The target is an AdoMet_MTases domain containing protein from an uncultured Caudovirales phage.

Target sequence: MKATKKAWKSATDNLRARQVQRQHTDDNRTAPNVLRDYKLHLQKCGFGESILDVGCGGQFLKTQIPSDVHYIGIDAFPIDGIDTLKLAIEDDESLVLSVDTVCCMAVLDNCRNFDKAIENIKQIAKKNIIILTGIDIEVDQYHTFKLQLEDFSERFKDWNQTHYEELTPKVWLLCYSR

Starting antibody Fv, numbered sequentially along each chain: VH: QVQLQESGPGLVKPSETLSLTCTVSGGSISSSRAYWGWIRQPPGKGLEWIGSILRNGRTLYNPSLKSRVTISVDTSKNQFSLKMNSMTAADTAVYYCARFPPAPPSLLSPGEDDDLGYWGQGTLVTVSS VL: QSALTQPPSVSGAPGQRVAISCTGSSASMSKNIAVHWYQQLPRTAPKLLIYGNNQRPSGVPDRFSGSQSGTSASLVITGLQPEDEADYFCQSYDFNLKREVFGTGTKVTVL

Predicted starting complex, target first:
């Protein structure tokens, strides 16, 4: 599964603009949001002593992990002022990384090359892979691929699925270990 | 303990191809979170990375050298090799093979640091007409 | 060409503390990018001294330590010994240049 670079950047830009707008209209301090409870997702799946945050954006995941866990954030389109490696997970340069756990929080349905992303994630992760993803969501201005659960099960058949949960309609938490 | 040894010609004519081999003993090339590479140091100058073999057998090259460099591996002989085409006097240097630590920071499994950071003794390659 | 800058030399008497700086960019040195340090004795191969900013391989004395903050890293030698007279250089991966980069090197002289 591949998208053009232009379509991929456009979907990424649109998704970030939507997230900024939601911060002004949604205040998660007063209403729990199960999709944003990354601390709980990490606890369900296990995460070891190091984490790679793929498509890290503003690095919200970093705020949800213990301070003694080593954190690395990568994003193809870094936000100014945030300590992020400018790197797409599909790039061969990503293979210099090695961590206990790779986290993909709402990013894989908005990547350029799904097969390459999964291949590289599986090589970088020593112990765990944690995926929060939309399933059966139409391709639009925010999403480059319509992903199905079979797209993950087929590509992760050599890993143990340790968690498998629809958190809200069409949004799934998937955890793999080896 | 891992040991690396370079072998190949010490003298290469301009425009010809350099061919070097690194023989690894005391460990296996194919199973580490670390990676194996070639570095050179011209006389009186700094170290320059040439390229490395990553996990899964893929290679990364210094972009400034990529057009004329090939790194290959022979796992049955526990060796990896450098070919560099179109040699010039500017390519005169000591050439090293090495096992690099992972970068950026990575947690190593127990025992991985025993093999980490060994370089070969280096071999001087002179390009002379 | 080096992307990491070091002082050309430092010196100290036996038993003293010396520090060697290594300065890079946000692409070669940050919280996300490890710095490694090597010792190269005269006419010998480089030897890994510090990896992952502050980790010592087995067999490296604890008088060698490393740290990293911002775009700068430091190797510290305490209790300086005559056998520490060598060249020292840093290494990291530069994600903009897409290459391993090495420091310019620092000669440590024991007085």

All structures and binding changes here come from computer prediction, not laboratory measurement.

## Design 1: Heavy-chain 58

Problem: What does tyrosine in place of heavy-chain Arg58, in CDR-H2, do?

Solution: It is expected to reduce affinity sharply. The arginine forms salt bridges with target Asp92 and Glu119, which neutral tyrosine cannot replace. No reliable binding arrangement emerges, and the parent sequence stays.

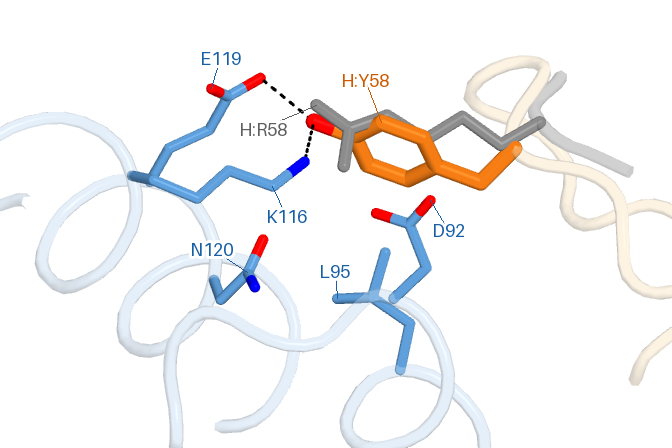
Heavy-chain Arg58 (gray) and its tyrosine replacement (orange) appear with target Asp92 and Glu119 (blue). Here and below, any dashes link polar atoms that lie close in one sampled model; the description keeps to bonds found in a majority of the models.

## Design 2: Light-chain 30 and 95

Problem: What about tryptophan in place of light-chain Ser30 (CDR-L1) and tyrosine in place of light-chain Phe95 (CDR-L3)?

Solution: The pair is expected to reduce affinity greatly and is dropped. Ser30 only grazes target Asp83, while Phe95 rests against target Leu85, Leu87 and Val96. Added bulk or a hydroxyl in this oily patch could be responsible, but the complex is too uncertain to tell.

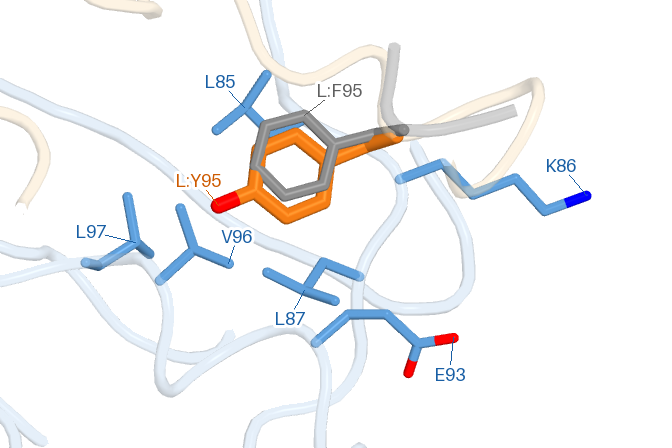
Tyrosine replaces light-chain Phe95 near target Leu85, Leu87 and Val96.

## Design 3: Heavy-chain 106

Problem: How does isoleucine in place of heavy-chain Ser106, in CDR-H3, fare?

Solution: This swap is expected to enhance affinity and enters the parent sequence. Serine's hydrogen bond to the target Ser98 backbone gives way to isoleucine lying against target His70. Nonpolar contact apparently outweighs this loss and that of two other hydrogen bonds.

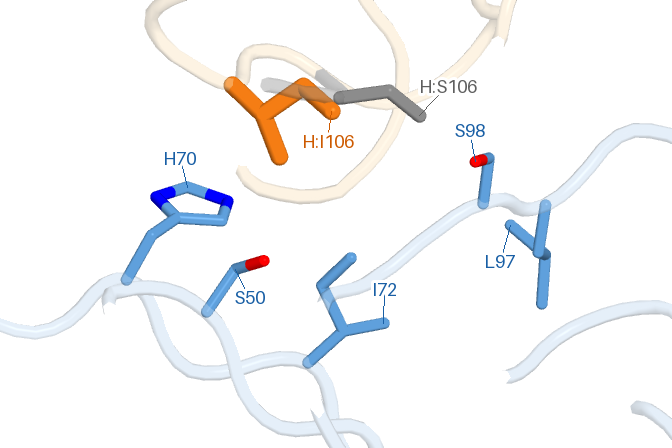
Isoleucine replaces heavy-chain Ser106 near target His70 and Ser98.

## Design 4: Light-chain 98

Problem: Does arginine in place of light-chain Lys98, in CDR-L3, matter?

Solution: It is expected to leave affinity about the same and is not kept. Arginine retains contact with target Glu93 and adds a salt bridge to it. However, heavy-chain Glu112 loses its bridge to target Lys126, perhaps cancelling the gain.

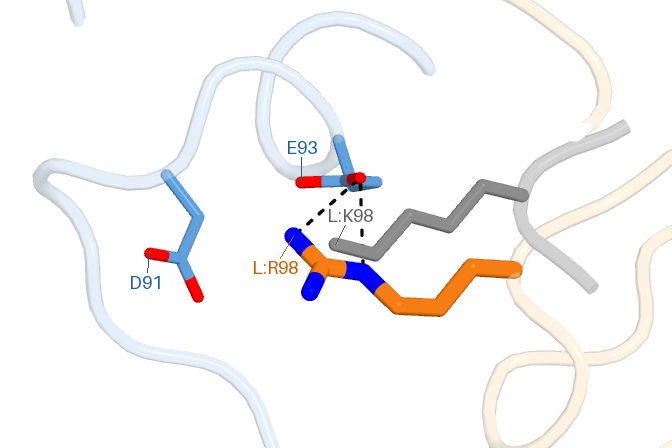
Arginine replaces light-chain Lys98 near target Glu93.

## Design 5: Heavy-chain 58

Problem: What happens with proline in place of heavy-chain Arg58?

Solution: The swap is expected to reduce affinity severely and is discarded. Proline can supply neither arginine's salt bridges to target Asp92 and Glu119 nor its hydrogen bond to target Asn120, and may also distort the backbone. The model finds no dependable docking.

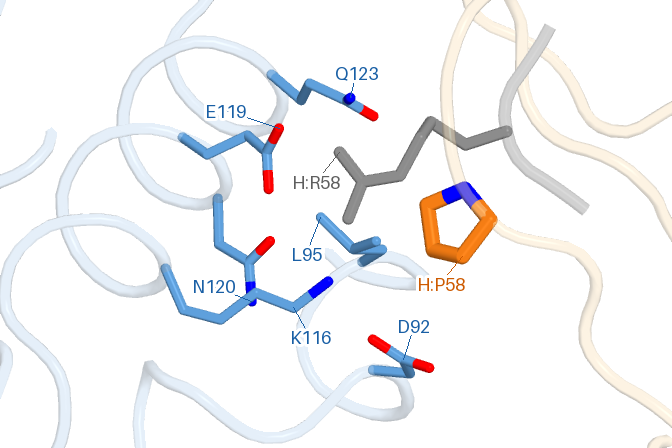
Proline replaces heavy-chain Arg58 near target Asp92, Glu119 and Asn120.

## Design 6: Light-chain 93

Problem: What follows from asparagine in place of light-chain Tyr93, in CDR-L3?

Solution: It is expected to reduce affinity, so tyrosine stays. The ring leans on target Val96, whereas the smaller, polar asparagine makes no lasting contact, probably leaving that nonpolar surface less covered. CDR-H3 contacts also shift.

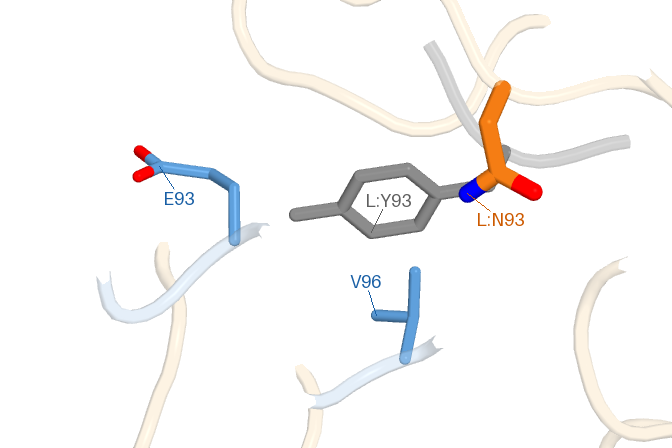
Asparagine replaces light-chain Tyr93 near target Glu93 and Val96.

## Design 7: Light-chain 32 and 95

Problem: How about tyrosine in place of both light-chain Asn32 (CDR-L1) and Phe95?

Solution: Together they are expected to reduce affinity, and neither is kept. Tyr32 spreads across target Ile72, Asp83, Thr84 and Leu85, hydrogen bonding to Asp83's backbone instead of its side chain. But Tyr95 loses target Val96, and light-chain Ile33 loses target Leu85. These losses may matter, though neither swap can be blamed alone.

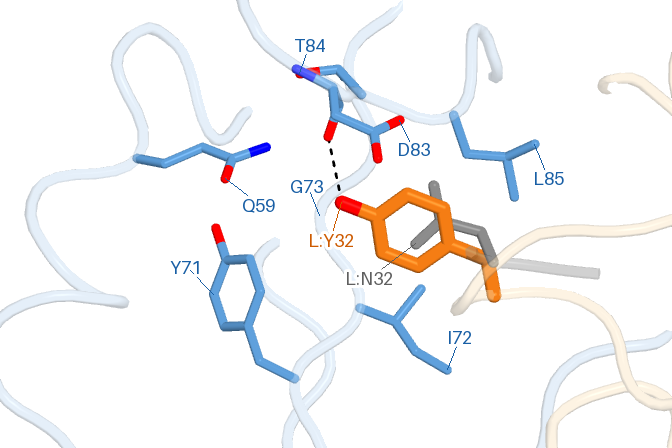
Tyrosine replaces light-chain Asn32 near target Ile72, Asp83 and Leu85.

## Design 8: Light-chain 31

Problem: What does aspartate in place of light-chain Lys31, in CDR-L1, do?

Solution: It is expected to enhance affinity and joins the parent sequence. The local contacts do not explain this: lysine touches target Asp83, and aspartate puts a like charge beside it. The benefit may lie in new hydrogen bonds from heavy-chain Tyr35 and Arg55 to target Val96 and Gln123, respectively.

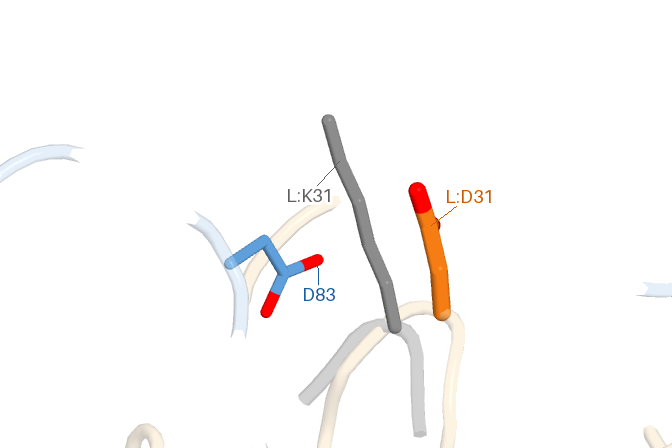
Aspartate replaces light-chain Lys31 near target Asp83.

## Design 9: Light-chain 93 and 95

Problem: What results from methionine in place of light-chain Tyr93 and leucine in place of light-chain Phe95?

Solution: This design is expected to reduce affinity greatly and is set aside. Both rings touch target Val96, and Phe95 also reaches target Leu85, Leu87 and Glu93. The replacements are hydrophobic yet yield no trustworthy complex, suggesting that ring shape matters at one or both positions.

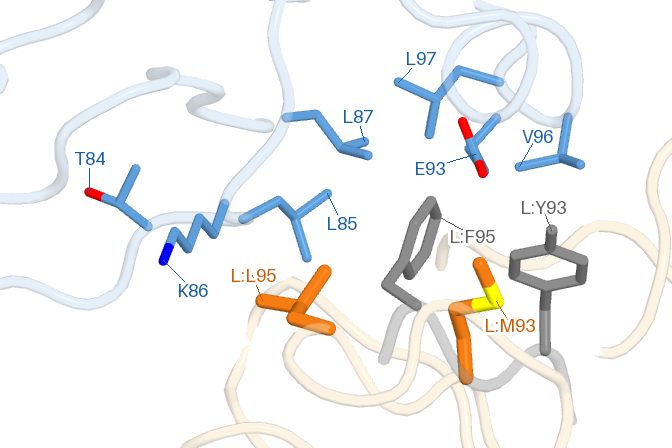
Methionine and leucine replace light-chain Tyr93 and Phe95 near target Leu85, Leu87 and Val96.

## Design 10: Heavy-chain 105

Problem: How does leucine in place of heavy-chain Pro105, in CDR-H3, fare?

Solution: Leucine is expected to reduce affinity, so proline remains. Both touch target His70, but neighbouring heavy-chain Ala103 and Pro104 lose target Val96 and Ile72, respectively. Proline's rigid backbone may hold the loop in position.

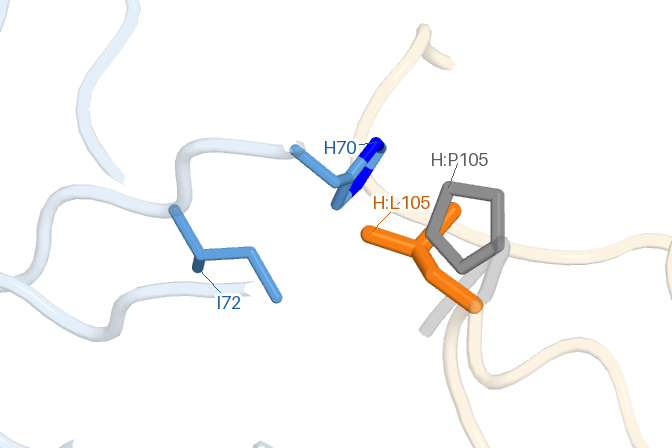
Leucine replaces heavy-chain Pro105 near target His70 and Ile72.

## Design 11: Heavy-chain 105 and light-chain 98

Problem: What about arginine in place of heavy-chain Pro105 and asparagine in place of light-chain Lys98?

Solution: The combination is expected to reduce affinity and is dropped. Arg105 keeps target His70 and adds a backbone hydrogen bond to it, while Asn98 still touches target Glu93. Elsewhere, heavy-chain Leu60 loses target Asp92. Lost proline rigidity is again plausible, though unproven.

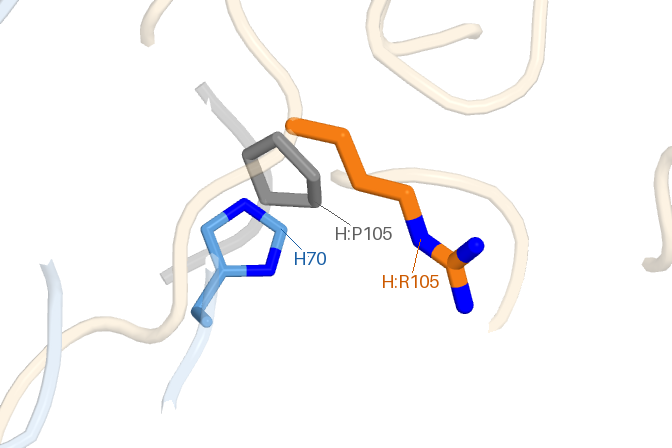
Arginine replaces heavy-chain Pro105 near target His70.

## Design 12: Heavy-chain 104 and 107

Problem: What happens in CDR-H3 with valine in place of heavy-chain Pro104 and proline in place of heavy-chain Leu107?

Solution: The pair is expected to enhance affinity, and both enter the parent sequence. Valine preserves the nonpolar contacts with target Ile72 and Leu97. Leu107 has no stable partner, whereas Pro107 takes over target His70 from heavy-chain Pro105. The loop may sit better, but the credit cannot be divided.

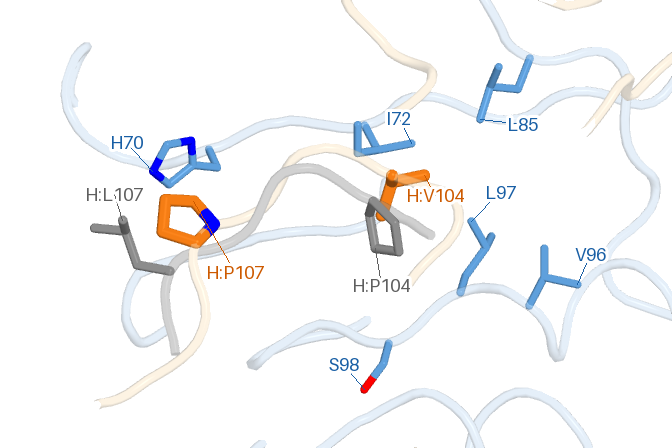
Valine and proline replace heavy-chain Pro104 and Leu107 near target His70, Ile72 and Leu97.

## Design 13: Heavy-chain 102 and light-chain 93

Problem: What comes of asparagine in place of heavy-chain Pro102 (CDR-H3) and phenylalanine in place of light-chain Tyr93?

Solution: These swaps are expected to enhance affinity and are carried forward. Proline has no consistent contact, while asparagine's amide hydrogen bonds to the target Ser98 backbone. Phenylalanine keeps a ring against target Val96 and also reaches target Glu93. Either could account for the gain.

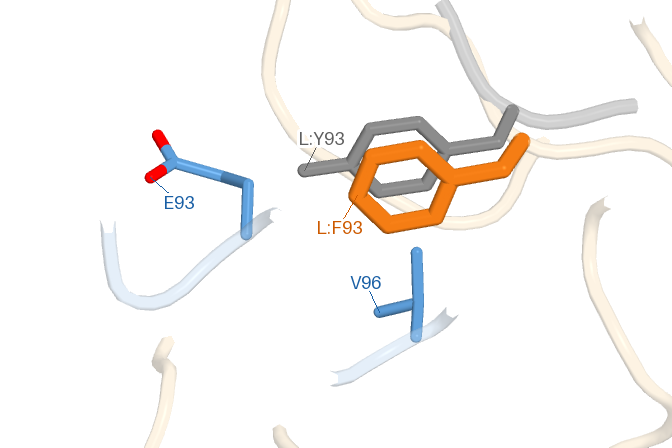
Phenylalanine replaces light-chain Tyr93 near target Glu93 and Val96.

## Design 14: Heavy-chain 58 and light-chain 95

Problem: How about histidine in place of heavy-chain Arg58 and valine in place of light-chain Phe95?

Solution: They are expected to reduce affinity drastically and are discarded. Histidine trades the salt bridge with target Asp92 for a hydrogen bond to target Lys116. Phenylalanine spans target Leu85, Leu87, Val96 and Leu97, but little valine reaches only Leu87. Both losses may contribute.

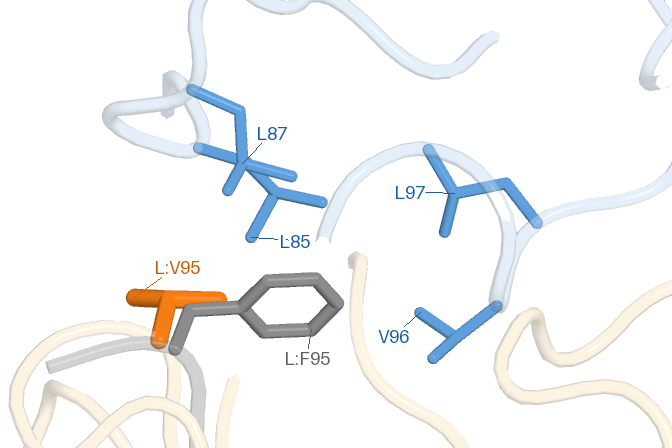
Valine replaces light-chain Phe95 near target Leu85, Leu87, Val96 and Leu97.

## Design 15: Heavy-chain 35 and light-chain 98

Problem: What follows from phenylalanine in place of heavy-chain Tyr35 (CDR-H1) and asparagine in place of light-chain Lys98?

Solution: Affinity is expected to stay about level, so the parent sequence stands. Either ring covers target Val96, and asparagine touches target Glu93 without lysine's salt bridge. Neither the hydroxyl nor that bridge seems essential.

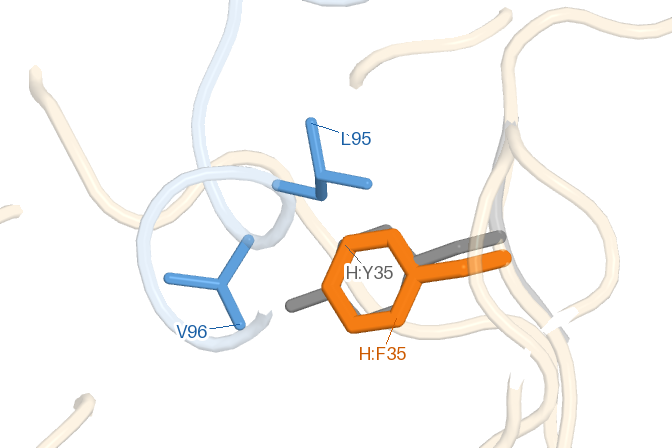
Phenylalanine replaces heavy-chain Tyr35 near target Leu95 and Val96.

## What the predictions favor

Design 13 is the best overall, with a confidently modelled interface, and is expected to enhance affinity greatly over the start. It carries heavy-chain Asn102, Val104, Ile106 and Pro107, plus light-chain Asp31 and Phe93.

Final sequence: VH: QVQLQESGPGLVKPSETLSLTCTVSGGSISSSRAYWGWIRQPPGKGLEWIGSILRNGRTLYNPSLKSRVTISVDTSKNQFSLKMNSMTAADTAVYYCARFPNAVPIPLSPGEDDDLGYWGQGTLVTVSS VL: QSALTQPPSVSGAPGQRVAISCTGSSASMSDNIAVHWYQQLPRTAPKLLIYGNNQRPSGVPDRFSGSQSGTSASLVITGLQPEDEADYFCQSFDFNLKREVFGTGTKVTVL

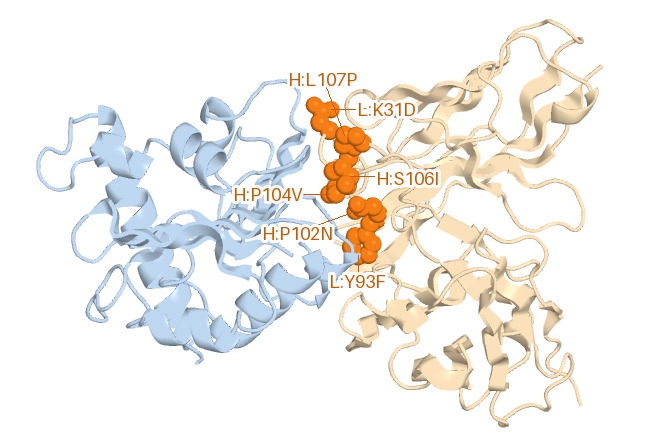
The final complex shows the target in pale blue, the binder in pale orange and the changed side chains as orange spheres.

The predictions favor aromatic rings at light-chain 93 and 95, covering the target's hydrophobic patch of Leu85, Leu87, Val96 and Leu97. They also favor arginine at heavy-chain 58, whose long, positive side chain reaches target Asp92.

In CDR-H3, the preferred combination sets nonpolar Val104, Ile106 and Pro107 against target Ser50, His70, Ile72, Leu97 and Val99. It retains heavy-chain Pro105 and has Asn102 hydrogen bonding to target Ser98. Aspartate is favored over lysine at light-chain 31 for unclear reasons, while heavy-chain 35 and light-chain 98 appear tolerant.

The predictions argue against replacing heavy-chain Arg58 or Pro105, or removing the ring at light-chain 93. Every design altering light-chain Phe95 also fares worse, though each includes a second swap.